Target, an SRPBCC family protein from bacteria: MSPIKITRTINSPANIVFNTVADISQFSEAIPHITKVEFLTDQKSGVGTRFIETRLMRGKEASTELEVTEYVENERIRLVTDNHGSVWDTVFTVSQQGEKTELVMIMDSKPYKLIPKLTYPLIKGIIAKAVESDMDSVKQFCEQKVSD

Starting nanobody, numbered sequentially along the chain: EVQLVESGGGVVQPGGSLRLSCAASGFTLSRYHMYWYRQAAGIERELIAAIAMTGRLVYVDSVKGRFTISRDNSENTMYLQMNSLRAEDTGLYYCARKRRVRSGEDLERDNFYSWGQGTLVTVSS

Here is the predicted structure of the unmutated complex.
């Protein structure tokens, strides 16, 4: 299955954009429907960091455990979760483009159980729409920080 | 300093309407995600509506079609128009804003938001 890929050009320096997506607490502030974050590891950043993120989905809470599997400061972070019979693999990449930053998110889902295999094609568009909204929130959050 | 002041609560009959206000000071309201929560007696606060800084509106299913969230940026105030009120809408209504967070914090509702004091809505015959 093809991954979801979303790109935004953000009027903010690359270090601010990277910290927004890669600092788990800042990302949680930037996304309106994230309501809880609980770290499972003593380390709070870098490869091997594990945490539980809770999101409100139409008034219902859904919690997901994530692990940071790749971390390159001011460039790239990779997060992986195994949730409800699917492996989700998300990569954020930032690159400086003059005074602006290009943020790219690639999200890949690999269902390995029957129900997620059957349902993912039906819900992929809904997920893509939700992630587009998340990326708009990140953009606005970063640009607000600069003007402050 | 961040302050949120709710007003407009009161006693109303089923089927009636109320308009709640959340006056914000110490920050520009449109730069934050803003939330309405309600709390019935003996229950945790529950989200009912939100307006993201992008302007996107979110409603839970139980209020969709009956409640409308809005904001007036010139008055730095958020509103909740509540129509077709039911007894189950009775509760203390809070407006809330996400607070600035520090790196590595565990975040829960009590420490993730700045809260107003609430305004009481009673729907009774």
């Amino acid at each position: 299955m093809s991954p979801i890929k979303i790109t935004r050009t953000i009027n903010s320096p690359a270090n601010i954009v990277f910290n927004t997506v890669a600092d788990i607490s800042q990302f949680s502030e930037a996304i309106p429907h994230i309501t809880k974050v609980e770290f499972l590891t003593d380390q709070k950043s870098g490869v091997g960091t594990r945490f539980i993120e809770t999101r409100l989905m139409r008034g219902k809470e859904a919690s997901t455990e994530l692990e940071v599997t790749e971390y390159v400061e001011n460039e790239r972070i990779r997060l992986v979760t195994d949730n409800h019979g699917s492996v989700w693999d998300t990569v954020f990449t930032v690159s400086q483009q003059g005074e602006k930053t290009e943020l790219v998110m690639i999200m890949d889902s690999k269902p390995y159980k029957l129900i997620p295999k059957l349902t993912y094609p039906l819900i992929k568009g809904i997920i893509a729409k939700a992630v587009e909204s998340d990326m708009d929130s990140v953009k606005q959050f970063c640009e607000q920080k600069v003007s402050d | 300093e961040v302050q949120l002041v709710e007003s407009g609560g009161g006693v109303v009959q089923p089927g009636g309407s109320l308009r709640l206000s959340c006056a914000a000071s110490g920050f520009t309201l449109s730069r934050y995600h803003m939330y309405w929560y309600r709390q019935a007696a003996g229950i945790e606060r529950e989200l009912i509506a939100a307006i993201a800084m992008t302007g996107r509106l979110v409603y839970v299913d139980s209020v969709k079609g009956r409640f409308t969230i809005s904001r007036d940026n010139s008055e730095n105030t958020m509103y909740l128009q509540m129509n077709s009120l039911r007894a189950e809408d009775t509760g203390l209504y809070y407006c809330a804003r996400k607070r600035r967070v520090r790196s590595g914090e565990d975040l829960e509702r009590d420490n993730f938001y700045s809260w107003g004091q609430g305004t009481l809505v009673t729907v009774s015959s």

All structures and binding effects described here are computed, and none has been measured.

## Position 35 in CDR1

Problem: What happens with arginine in place of the binder's Tyr35?

Solution: Computed binding goes down sharply. Tyr35 rests against target Pro32 and hydrogen-bonds to its backbone, while the arginine variant has no reliably predicted placement. A flexible, charged chain is probably a poor substitute for a ring against proline. The starting design stays.

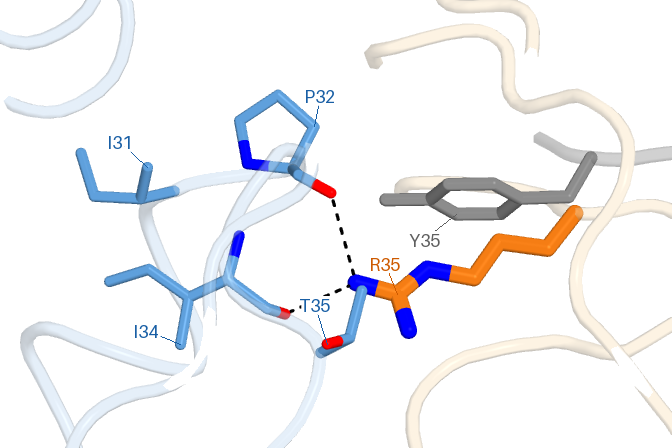
Arginine in place of Tyr35 near target Pro32 and Ile34, with the old side chain gray, the new one orange and target residues blue. Here and below, any dashes link polar atoms that lie close in one sampled model; only those that persist from model to model count as bonds in the text.

## Positions 53 and 112

Problem: How does the binder fare with histidine in place of Met53 and lysine in place of Phe112?

Solution: The modelled interaction gets much weaker, and neither mutation is kept. Met53 in CDR2 lies against target Gln140 and Phe141, while Phe112 in CDR3 covers target Ser28, Glu29 and Thr35. Polar replacements may spoil this packing, but the new contacts are uncertain and neither mutation can be singled out.

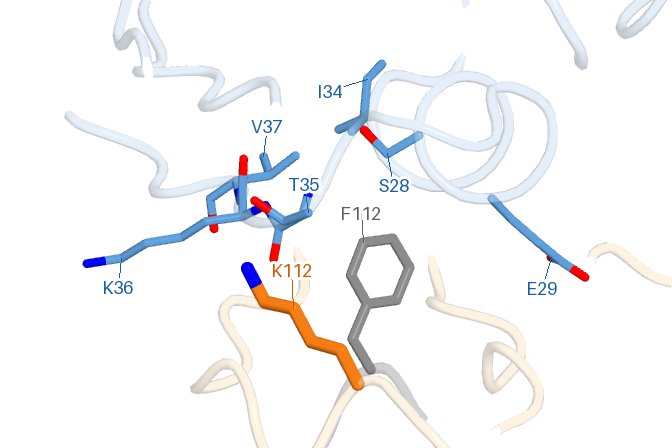
Lysine in place of Phe112, overlaid on the earlier pose near target Ser28, Glu29 and Thr35.

## Position 100 in CDR3

Problem: What does tryptophan in place of the binder's Arg100 do?

Solution: Computed binding goes down, so arginine stays. Arg100 forms salt bridges with target Glu29 and Asp148. Tryptophan cannot make these, and its bulky double ring may be hard to accommodate, though the prediction is too uncertain to show where it sits.

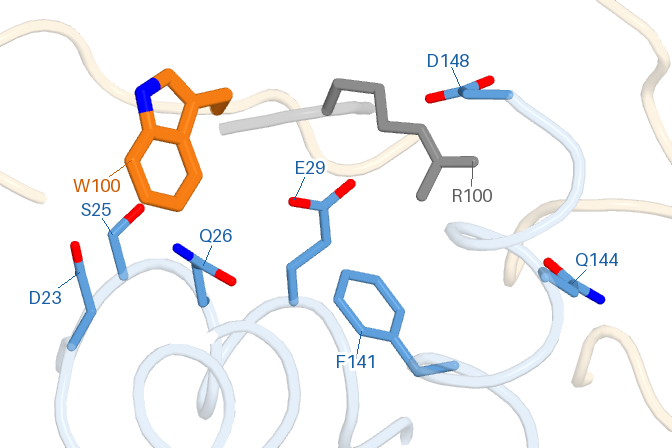
Tryptophan in place of Arg100 near target Gln26, Glu29 and Asp148.

## Position 101 in CDR3

Problem: What follows from aspartate in place of the binder's Val101?

Solution: The modelled interaction is about as strong as before, and valine is retained. Val101 touches target Ser25 and Glu29, and both versions make a backbone hydrogen bond to Glu29. Aspartate adds a salt bridge to target Lys145 but brings its negative charge close to Glu29. Elsewhere, CDR3 gains a hydrogen bond but loses others, along with the bridge from binder Arg100 to target Glu29. These effects plausibly cancel.

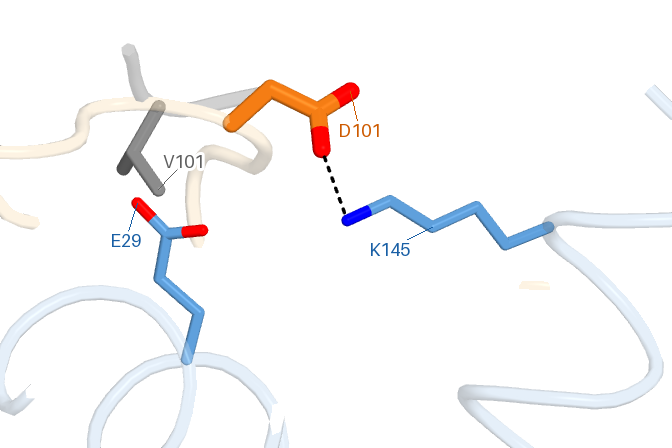
Aspartate in place of Val101 near target Glu29 and Lys145, with the old binder overlaid on the new pose.

## Position 33 in CDR1

Problem: What is the effect of phenylalanine in place of the binder's His33?

Solution: It weakens the modelled interaction and is set aside. The histidine sits against target Pro32 and hydrogen-bonds to the backbone of target Ala30. Phenylalanine offers a ring without that bonding ability, a likely reason for the decline, although its own placement is unresolved.

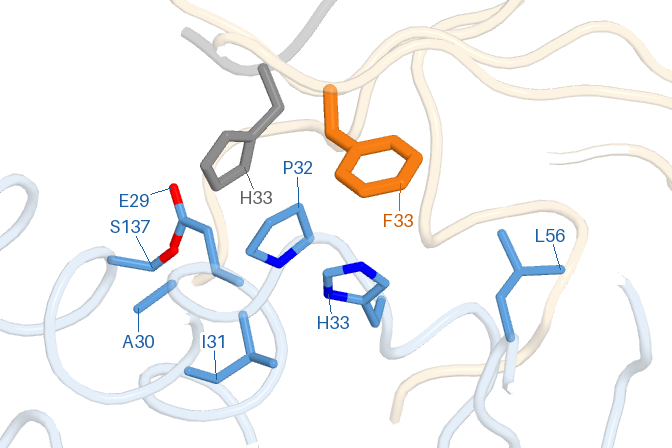
Phenylalanine in place of binder His33 near target Ala30 and Pro32.

## Position 105 in CDR3

Problem: How does the binder respond to tyrosine in place of its Glu105?

Solution: Computed binding falls a long way, so glutamate remains. Glu105 hydrogen-bonds to target Ser25 through its backbone, which tyrosine could also do in principle. The variant yields no dependable complex, and the contacts do not explain the loss.

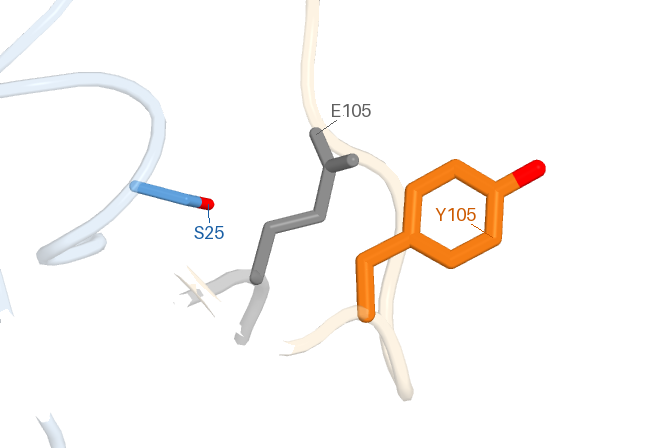
Tyrosine in place of Glu105 near target Ser25.

## Positions 101 and 104

Problem: What if the binder's CDR3 carries tryptophan in place of Val101 and alanine in place of Gly104?

Solution: The modelled interaction becomes far weaker, and both mutations are dropped. Val101 nestles against target Ser25 and Glu29, and the Gly104 backbone hydrogen-bonds to that serine. Larger side chains might crowd or reshape the loop, but there is no trustworthy new structure, and either mutation could be responsible.

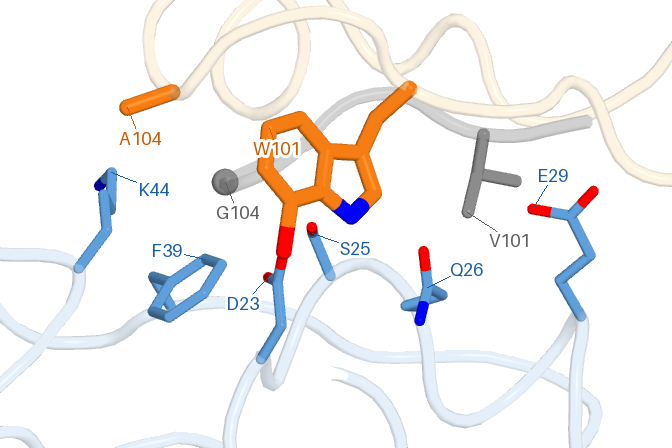
Tryptophan in place of Val101 and alanine in place of Gly104 near target Ser25 and Glu29.

## Positions 100 and 108

Problem: What comes of asparagine in place of Arg100 and histidine in place of Glu108, both in the binder's CDR3?

Solution: Computed binding goes down steeply, leaving the start as the best design so far. Asparagine cannot reproduce the salt bridges to target Glu29 and Asp148, and histidine removes a negative charge that lies against target Lys36. Either loss may matter, and the variant cannot be positioned with confidence.

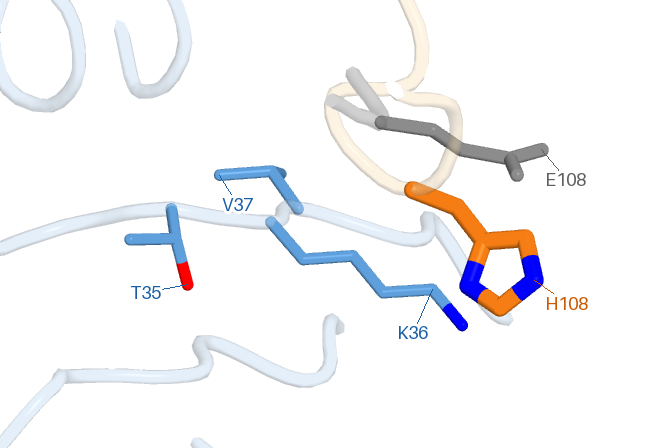
Histidine in place of Glu108, overlaid on the earlier pose near target Lys36 and Val37.

## Position 58 in CDR2

Problem: What happens with isoleucine in place of the binder's Val58?

Solution: Computed binding goes up sharply, making this the best design so far. Valine has no consistent contact with the target, whereas isoleucine, one carbon larger, reaches target Pro32 and His33. It probably fills a gap with nonpolar surface. Elsewhere, binder Leu107 gains packing against target Phe39, binder Val101 trades its packing for a backbone hydrogen bond to target Ser25, and binder Thr54 loses its backbone bond to target Gln140.

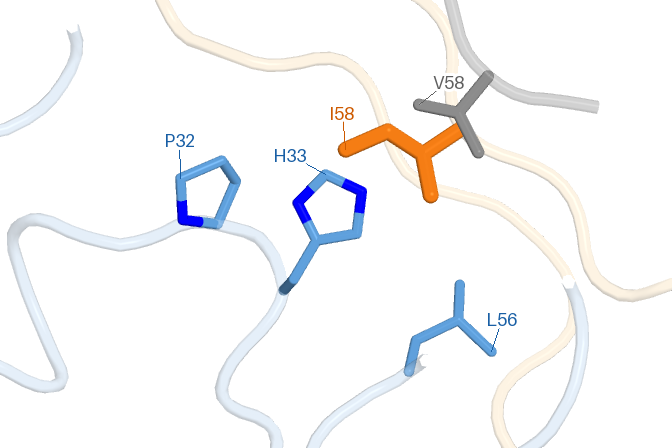
Isoleucine in place of Val58 near target Pro32, His33 and Leu56.

## Positions 54 and 56

Problem: How does the binder fare with phenylalanine in place of Thr54 and glutamate in place of Arg56, both in CDR2?

Solution: The modelled interaction gets stronger, and both mutations are carried forward with Ile58. Threonine touches target Gln140, while phenylalanine extends along that helix to Ser137 as well. Arginine's hydrogen bond to target Ser133 gives way to a glutamate that only grazes target His33 and Ser133. This variant alone cannot separate the added packing from the charge reversal.

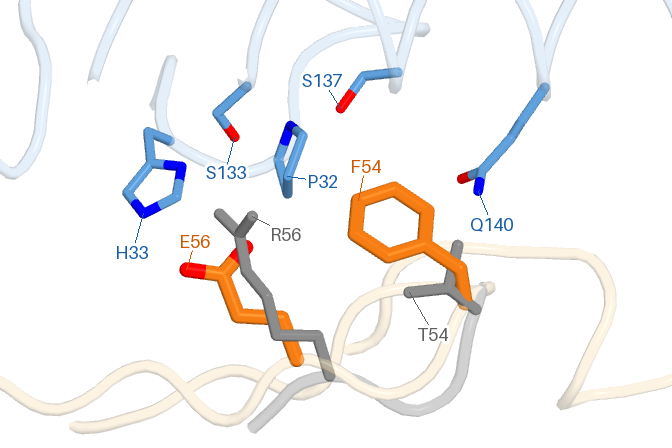
Phenylalanine in place of Thr54 and glutamate in place of Arg56 near target His33, Ser133, Ser137 and Gln140.

## Position 54 in CDR2

Problem: What does threonine in place of the binder's Phe54 do?

Solution: Computed binding holds about level, and Phe54 stays. Threonine keeps the contact with target Gln140 but gives up Ser137. Meanwhile, hydrogen bonds appear from the binder's Met53 backbone to target Gln140 and from binder Glu56 to target Ser133. The ring thus seems dispensable, which suggests that Glu56 contributes to the previous gain, though its sparse contacts do not show how.

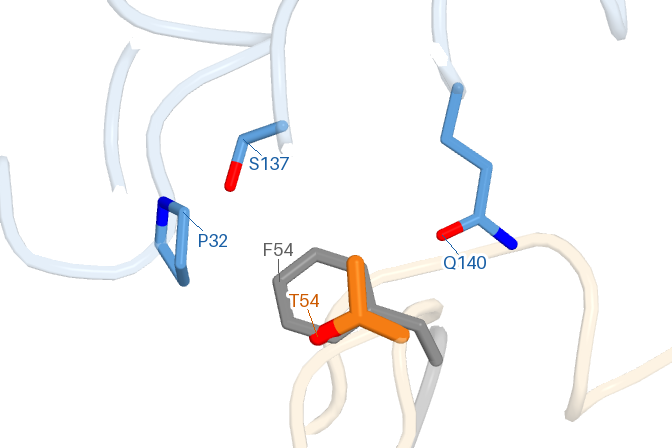
Threonine in place of Phe54 near target Ser137 and Gln140.

## Positions 33 and 113

Problem: What if the binder has leucine in place of His33 and asparagine in place of Tyr113?

Solution: A much weaker modelled interaction results, and neither mutation is kept. Leucine cannot make histidine's hydrogen bond to the backbone of target Ala30, while Tyr113 in CDR3 only brushes target Ile34 and Thr35. The earlier phenylalanine variant casts suspicion on position 33, but this pair gives no reliable structure and does not isolate the cause.

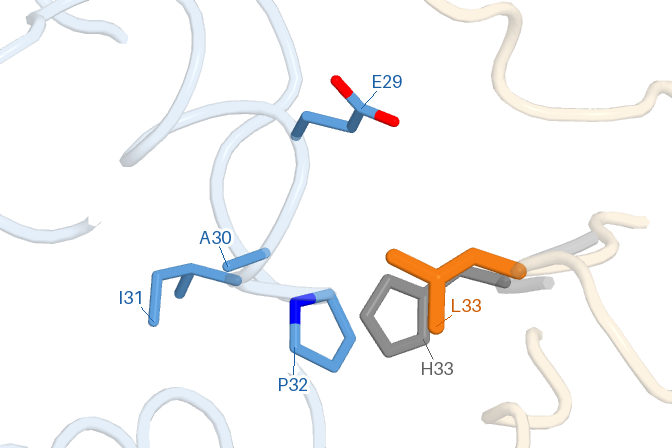
Leucine in place of binder His33 near target Ala30 and Pro32.

## Positions 106 and 113

Problem: What follows from asparagine in place of Asp106 and aspartate in place of Tyr113 in the binder's CDR3?

Solution: Computed binding goes down, and the pair is discarded. Position 106 exchanges a salt bridge with target Lys44 for a hydrogen bond to the backbone of target Phe39, and position 113 loses its faint contact. In CDR1, binder Arg31, His33 and Tyr35 lose their hydrogen bonds to target Gln144, Ala30 and Pro32, respectively. New contacts, including one from binder His33 to the backbone of target Glu29, apparently fail to compensate.

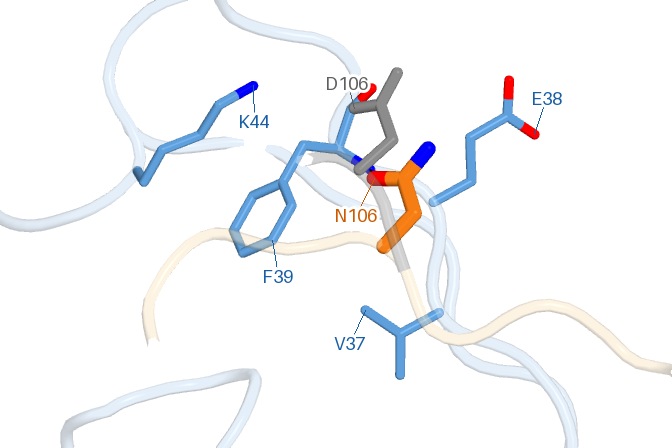
Asparagine in place of Asp106 near target Phe39 and Lys44.

## Position 100 revisited

Problem: What is the effect of tyrosine in place of the binder's Arg100?

Solution: The modelled interaction is essentially unchanged, so Arg100 is retained. Here arginine bridges to target Glu29 but sits near the like charge of target Lys145. Tyrosine instead lies against target Ser25, Gln26 and Glu29, and binder Val101 regains a backbone hydrogen bond to Ser25. Packing can apparently stand in for charge, although the tryptophan variant suggests that not every ring fits.

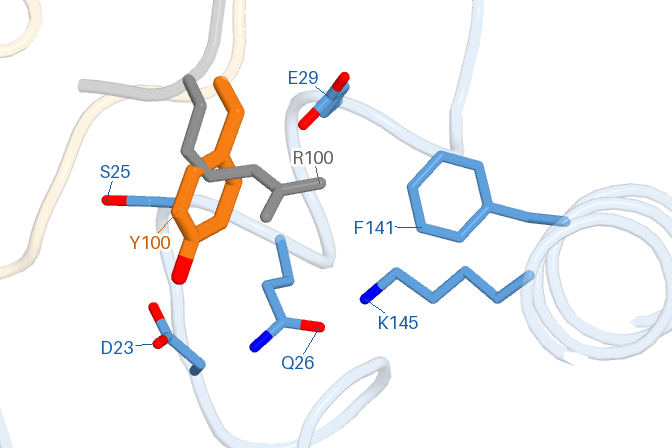
Tyrosine in place of Arg100 near target Ser25, Gln26, Glu29 and Lys145.

## Position 35 revisited

Problem: How does the binder respond to lysine in place of its Tyr35?

Solution: Computed binding drops greatly, and tyrosine stays. Lysine preserves the hydrogen bond to the backbone of target Pro32 and adds one to that of Ile34, while binder Arg31 loses its backbone bond to target Gln144. As arginine also fares badly here, the likely cost is losing the ring or partly burying a positive charge.

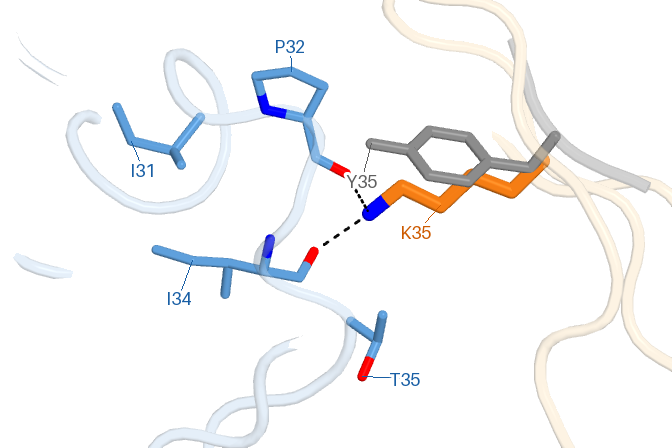
Lysine in place of Tyr35 near target Pro32 and Ile34.

## Position 112 in CDR3

Problem: What comes of leucine in place of the binder's Phe112?

Solution: The modelled interaction gets stronger, and the mutation is kept. Phenylalanine touches target Ser28, Thr35 and Lys36, and leucine gives up Ser28. Binder Val101 gains a backbone hydrogen bond to target Ser25, and binder Leu107 now reaches target Ile24. A smaller side chain that is still hydrophobic may let the loop settle more closely.

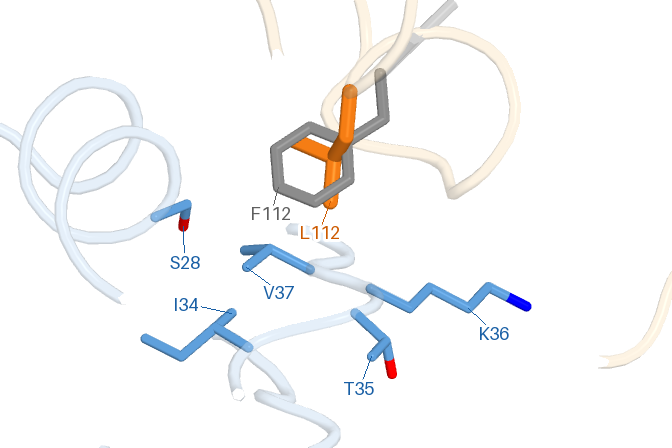
Leucine in place of Phe112 near target Ser28, Thr35 and Lys36.

## The overall best design

With Ile58, Phe54, Glu56 and Leu112, the best design has far stronger computed binding than the start.

Its sequence: EVQLVESGGGVVQPGGSLRLSCAASGFTLSRYHMYWYRQAAGIERELIAAIAMFGELIYVDSVKGRFTISRDNSENTMYLQMNSLRAEDTGLYYCARKRRVRSGEDLERDNLYSWGQGTLVTVSS

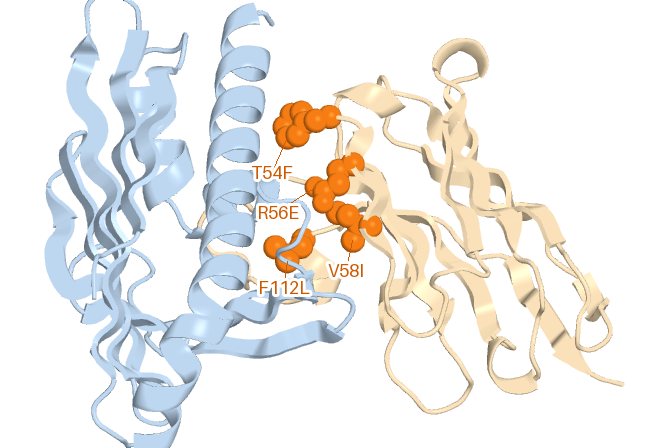
The whole final complex, with the target pale blue, the binder pale orange and side chains that differ from the start as orange spheres.

## What this target wants

The predictions favor close packing around target Pro32, supplied by binder His33, Tyr35, Ala52 and Ile58. Positions 33 and 35 suit rings that can hydrogen-bond to the target backbone, and isoleucine at 58 gives the largest computed gain. Binder Met53 and Phe54 lie along the target helix carrying Gln140, though threonine serves about as well at 54 alongside Glu56.

In CDR3, the favored design hydrogen-bonds Lys98 to the target backbone, pairs the Leu107 and Glu108 backbones with the target strand at Val37, and bridges Arg109 to target Glu61. Binder position 100 accepts arginine or tyrosine, and 112 does better with leucine than phenylalanine.

The predictions argue against a positive charge at binder position 35, phenylalanine at 33, tryptophan at 100 and tyrosine at 105. With less certainty about the cause, they also disfavor enlarging 101 and 104 together, or making both 53 and 112 polar.